Nanobody design against a Eubacteriales mobilization protein

The target was a mobilization protein from Eubacteriales.

Target sequence: MRSKTLGINVRVTPEEKEKLLKNADYCALSLSEYLRRLGLEMNVEATVREKDYRLFRQLKQLRAAIPQLEKDEIIRCIDAILKELR

Starting nanobody: QVQLQESGGGLVQAGGSLRLSCAASGNTDTINAMGWYRQAPGKEREFVAGISTRGRTNYADSVKGRFTISRDNAKNTVYLQMNSLKPEDTAVYYCAVSLVPFITTPDGYLYWGQGTQVTVSS

All structures and binding outcomes here were predictions from modeled interfaces, not measurements.

The first variant, G108->A with L110->M in the binder's CDR3, ranked higher than the start and became the baseline. A108 packed against target Q61, whereas glycine had made a backbone hydrogen bond to target Q58. M110 kept leucine's contacts with target R54 and L55 and traded E84 for K51 and Q58. Flexible methionine may have fitted this helical surface better, but either replacement could have supplied the gain.

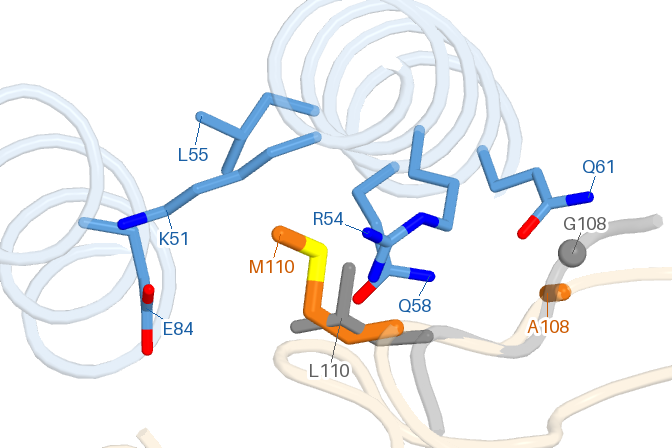
Binder G108->A and L110->M by target K51, R54, L55, Q58, Q61 and E84, with old side chains gray, new ones orange and target residues blue. These views use one predicted model apiece and draw its polar contacts as dashes; a bond that most other predictions lack is treated as absent in the text.

Combining V100->N and M110->Q in CDR3 gave a large predicted loss. Valine had packed against target L62 and C77, and methionine against the stretch from K51 to Q58. The variant could not be placed reliably, perhaps because polar amides substituted poorly for hydrophobic packing.

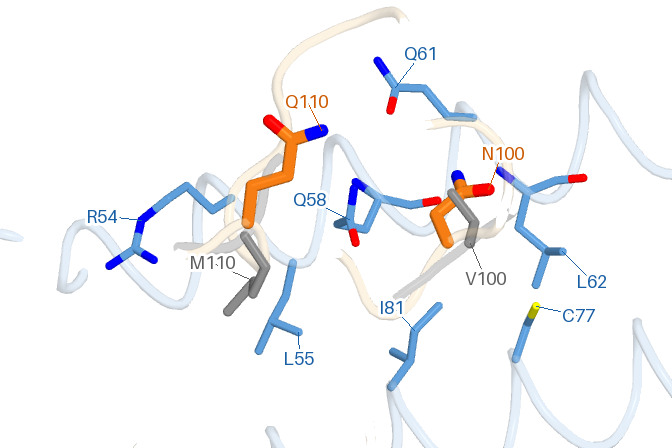
Binder V100->N and M110->Q laid onto the earlier pose, near target R54, L55, Q58, L62 and C77.

Y109->F in CDR3 was predicted to strengthen binding and was kept. With or without its hydroxyl, the ring only grazed target R54 and Q58, so the contacts did not explain the gain.

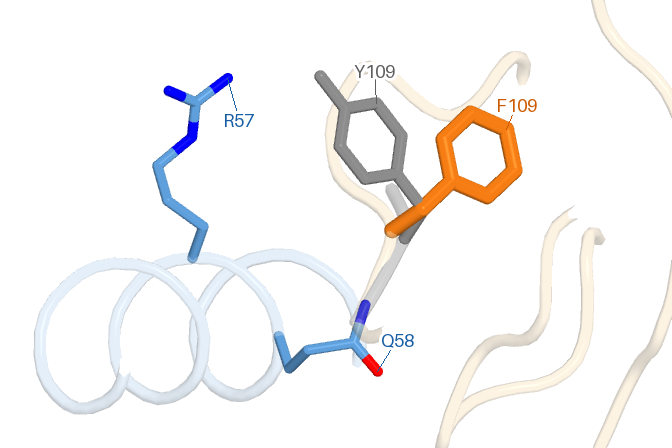
Binder Y109->F beside target R57 and Q58.

R56->L in CDR2 with L99->G in CDR3 ranked far lower than the baseline. R56 had only brushed target Q68, but L99 had packed against target Q58, A80, I81 and E84. No dependable pose emerged. Removing that leucine and loosening the loop seemed the likelier cause, though the replacements were not separated.

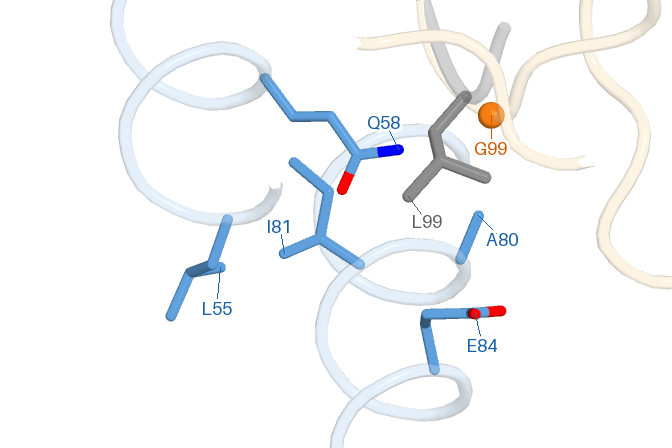
Binder L99->G among target L55, Q58, A80, I81 and E84.

T30->Q in CDR1 and S98->R in CDR3 were together predicted to be very damaging. T30 had rested on target A80 and K83 and hydrogen-bonded to E84, while S98 had hydrogen-bonded to target Q58. The variant's placement was uncertain; longer side chains may not have fitted where small hydroxyl-bearing ones had sat.

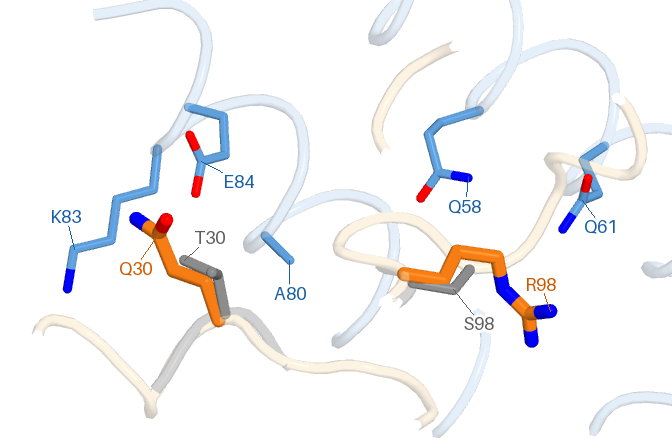
Binder T30->Q and S98->R overlaid on the earlier pose, with target Q58, Q61, A80, K83 and E84.

Pairing D29->S in CDR1 with S98->Y in CDR3 was predicted to weaken binding sharply. Serine lacked the charge behind D29's salt bridge to target K83, and tyrosine may have crowded target Q58. Without a trustworthy pose, both explanations remained tentative.

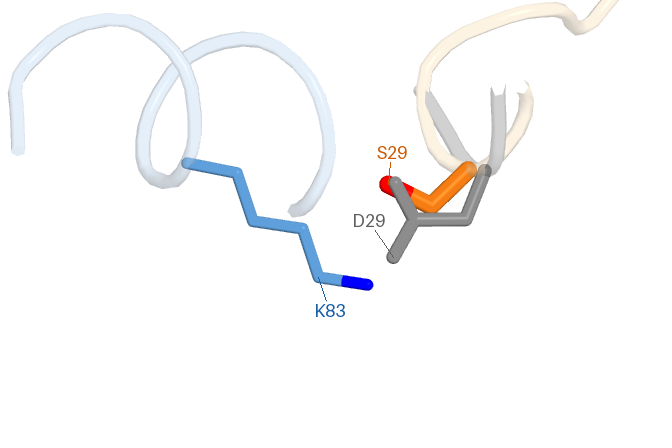
Binder D29->S beside target K83.

N32->F in CDR1 with the reversion A108->G in CDR3 ranked far lower. F32 exchanged a hydrogen bond to target R76 for packing on R76 and A80, while still touching C77. G108 kept the backbone hydrogen bond that alanine now made to target Q58 but lost its packing on target R57. Elsewhere, binder R54 lost a salt bridge to target D72. Either replacement could have been responsible.

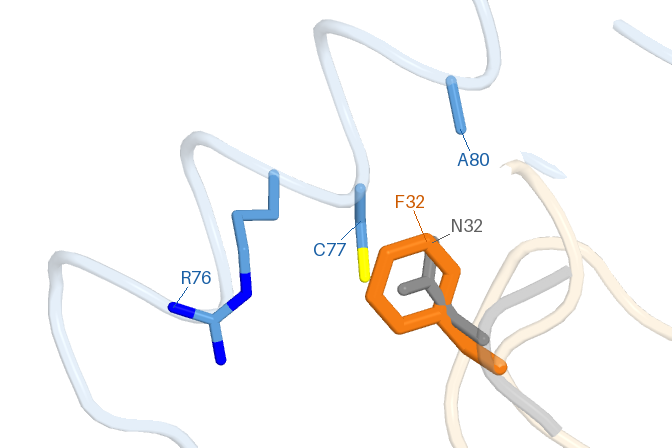
Binder N32->F against target R76, C77 and A80.

A predicted loss followed V100->I with P106->R in CDR3. Isoleucine retained valine's packing on target Q61 and L62 and added Q58, while neither residue at binder position 106 made a lasting contact. The contacts offered no clear cause, although extra bulk or the removal of a rigid proline might have disturbed the loop.

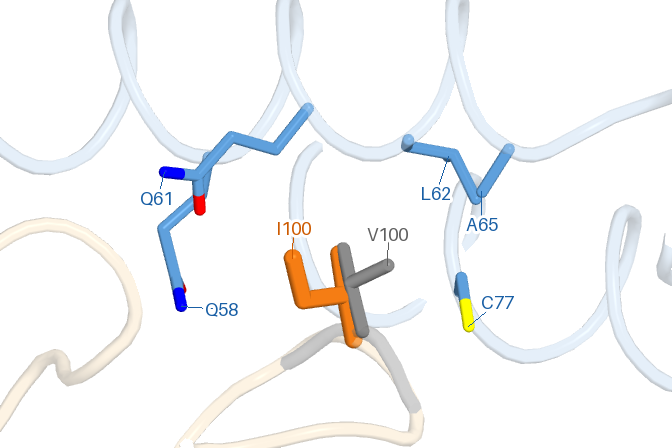
Binder V100->I among target Q58, Q61, L62, A65 and C77.

N32->F in CDR1, now with I103->T in CDR3, was predicted to be advantageous, and both entered the baseline. F32 packed on target C77 without asparagine's hydrogen bond to R76. T103 gave up isoleucine's packing on target A65 and Q68 and only skimmed Q61. Meanwhile, binder Q1 and N27 gained hydrogen bonds to target E84, and binder P101 reached target A65. This suggested that the earlier loss with F32 owed more to A108->G, though F32 was never tried alone.

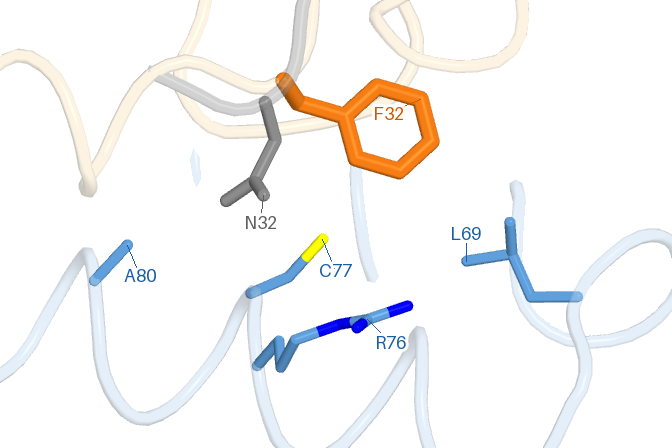
Binder N32->F near target L69, R76, C77 and A80.

The variant with D29->N in CDR1 and M110->R in CDR3 showed a large predicted loss. Its binding geometry was unresolved. Neutral asparagine could not preserve the salt bridge to target K83, and arginine may have been repelled by target K51 and R54, where methionine had packed.

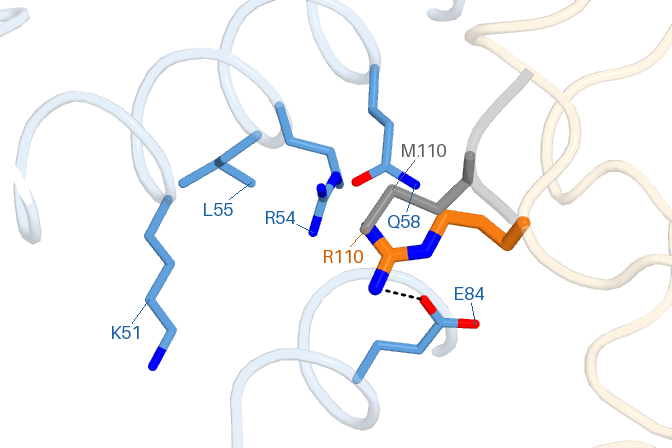
Binder M110->R by target K51, R54, L55, Q58 and E84.

S52->T in CDR2 with F109->W in CDR3 ranked higher, and both were carried forward. Binder position 52 had no persistent target contact before or after, and either ring at 109 only brushed target Q58. The contacts left the gain unexplained; an effect on loop shape was possible.

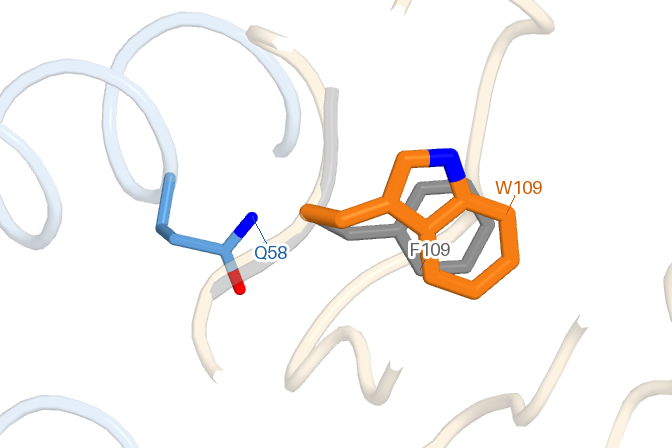
Binder F109->W beside target Q58.

L99->E and A108->D in CDR3 were predicted to weaken binding greatly. No reliable complex was obtained. Glutamate would have put a negative charge where leucine had packed against target I81 and the acidic E84, and aspartate might have disrupted A108's backbone hydrogen bonds to target Q58 and Q61.

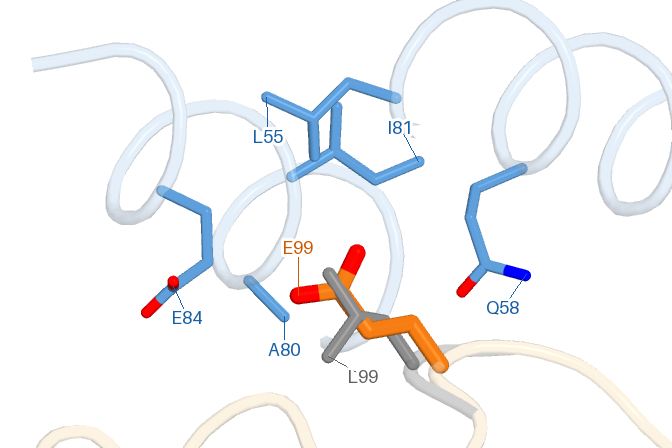
Binder L99->E laid onto the earlier pose, among target L55, Q58, A80, I81 and E84.

On its own, M110->T in CDR3 ranked far lower. Methionine had packed on target R54, L55 and Q58 and made a backbone hydrogen bond to R54; threonine kept only the R54 packing. Binder L99 also lost its hold on target Q58 and I81, although binder V100 picked up I81. The short, branched side chain apparently could not span this patch or support the neighboring contacts.

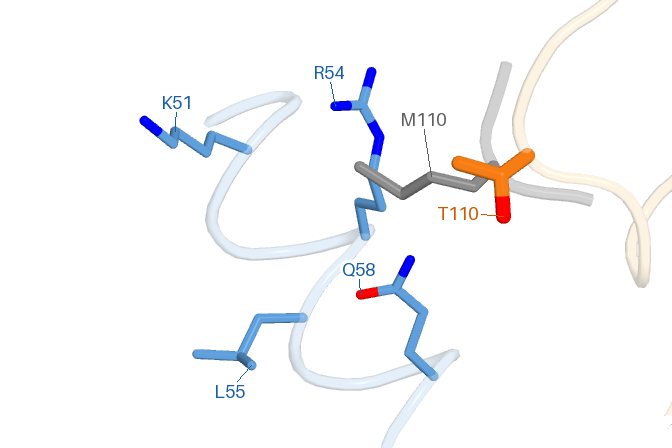
Binder M110->T against target K51, R54, L55 and Q58.

A steep predicted loss came with L99->S and V100->R in CDR3. Together the original residues had covered target Q58, Q61, L62, C77, A80, I81 and E84. The variant found no convincing position, plausibly because a small polar residue and a long charged one suited the hydrophobic center of that surface poorly.

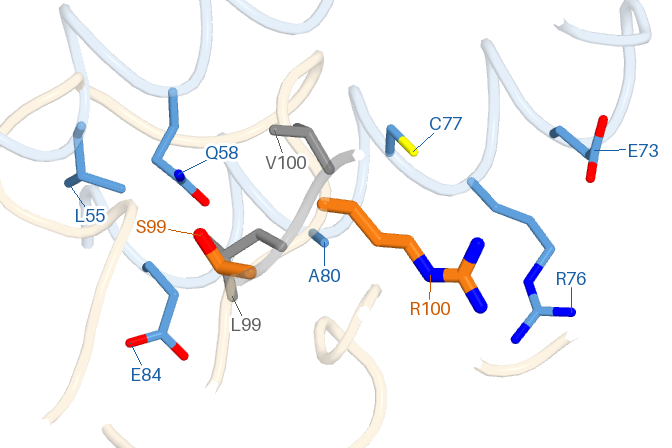
Binder L99->S and V100->R overlaid on the earlier pose, near target Q58, E73, R76, C77, A80 and E84.

T30->R in CDR1 with P101->S in CDR3 was predicted to be severely damaging. T30 had lain against target A80 and K83, and P101 against target A65 and L69. The new contacts were uncertain, but arginine may have been repelled by K83, and serine may have cost both packing and loop rigidity.

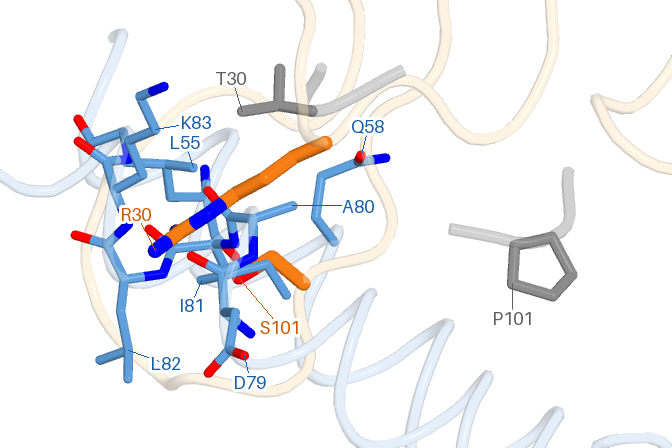
Binder T30->R and P101->S laid onto the earlier pose, with target L55, Q58, A80, K83 and E84.

T30->V in CDR1 with Y111->F in CDR3 ranked lower. Each replacement removed a hydroxyl but preserved packing, V30 on target A80 and K83 and F111 on target E84. The hydrogen bond from Y111 to E84 disappeared, which was a plausible cause, though not an isolated one.

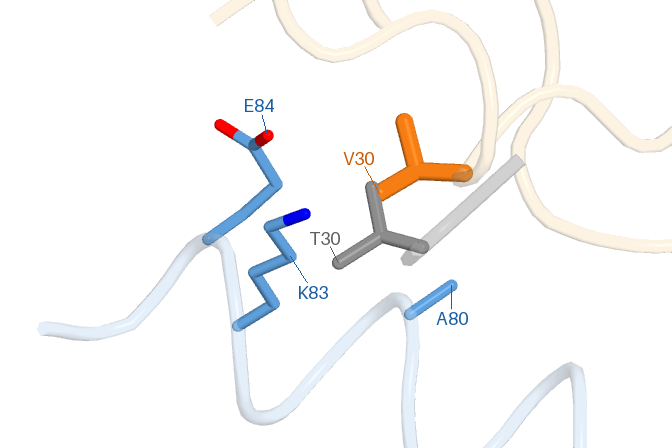
Binder T30->V beside target A80, K83 and E84.

Binder R54->S in CDR2 with M110->Q in CDR3 produced a large predicted loss. The model could not settle on a pose. Serine could not maintain arginine's salt bridge to target E73, and glutamine, though similar to methionine in length, was perhaps too polar for the patch around target L55.

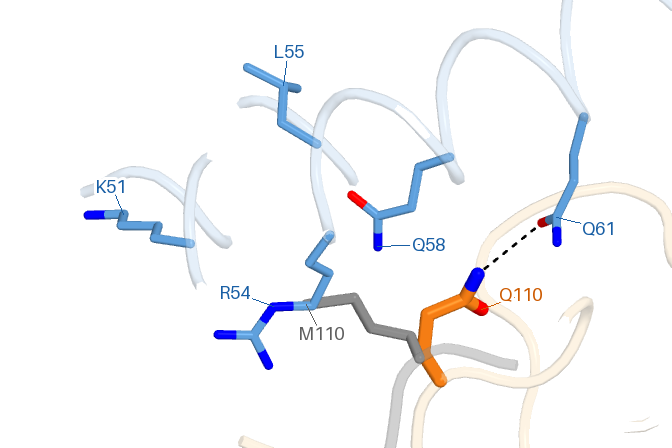
Binder M110->Q by target K51, R54, L55, Q58 and Q61.

The best design carried N32->F, S52->T, I103->T, G108->A, Y109->W and L110->M. It ranked far higher than the start, and its interface was modeled with confidence.

Final nanobody: QVQLQESGGGLVQAGGSLRLSCAASGNTDTIFAMGWYRQAPGKEREFVAGITTRGRTNYADSVKGRFTISRDNAKNTVYLQMNSLKPEDTAVYYCAVSLVPFTTTPDAWMYWGQGTQVTVSS

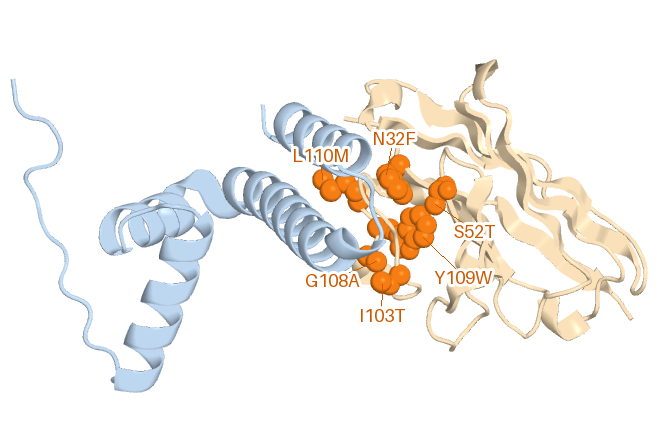
The final complex, with the target pale blue, the binder pale orange and side chains that differ from the start as orange spheres.

Overall, the predictions favored hydrophobic CDR3 side chains against the target's helices: L99 on target A80 and I81, V100 on L62 and C77, P101 on A65 and L69, and a long, uncharged M110 on R54, L55 and Q58. They also favored small residues at binder 98 and 108, both hydrogen-bonded to target Q58, and accommodated an aromatic F32 on target L69 and C77. Around this core, binder D29, R54 and D107 formed salt bridges with target K83, E73 and R57, respectively, while binder Q1, N27 and Y111 hydrogen-bonded to target E84.

The clearest thing to avoid in the binder was shortening M110 to threonine. Paired replacements also argued, less directly, against polar or charged residues at 99 to 101 and 110, bulky ones at 30 and 98, and removal of the outer salt bridges or the Y111 hydroxyl.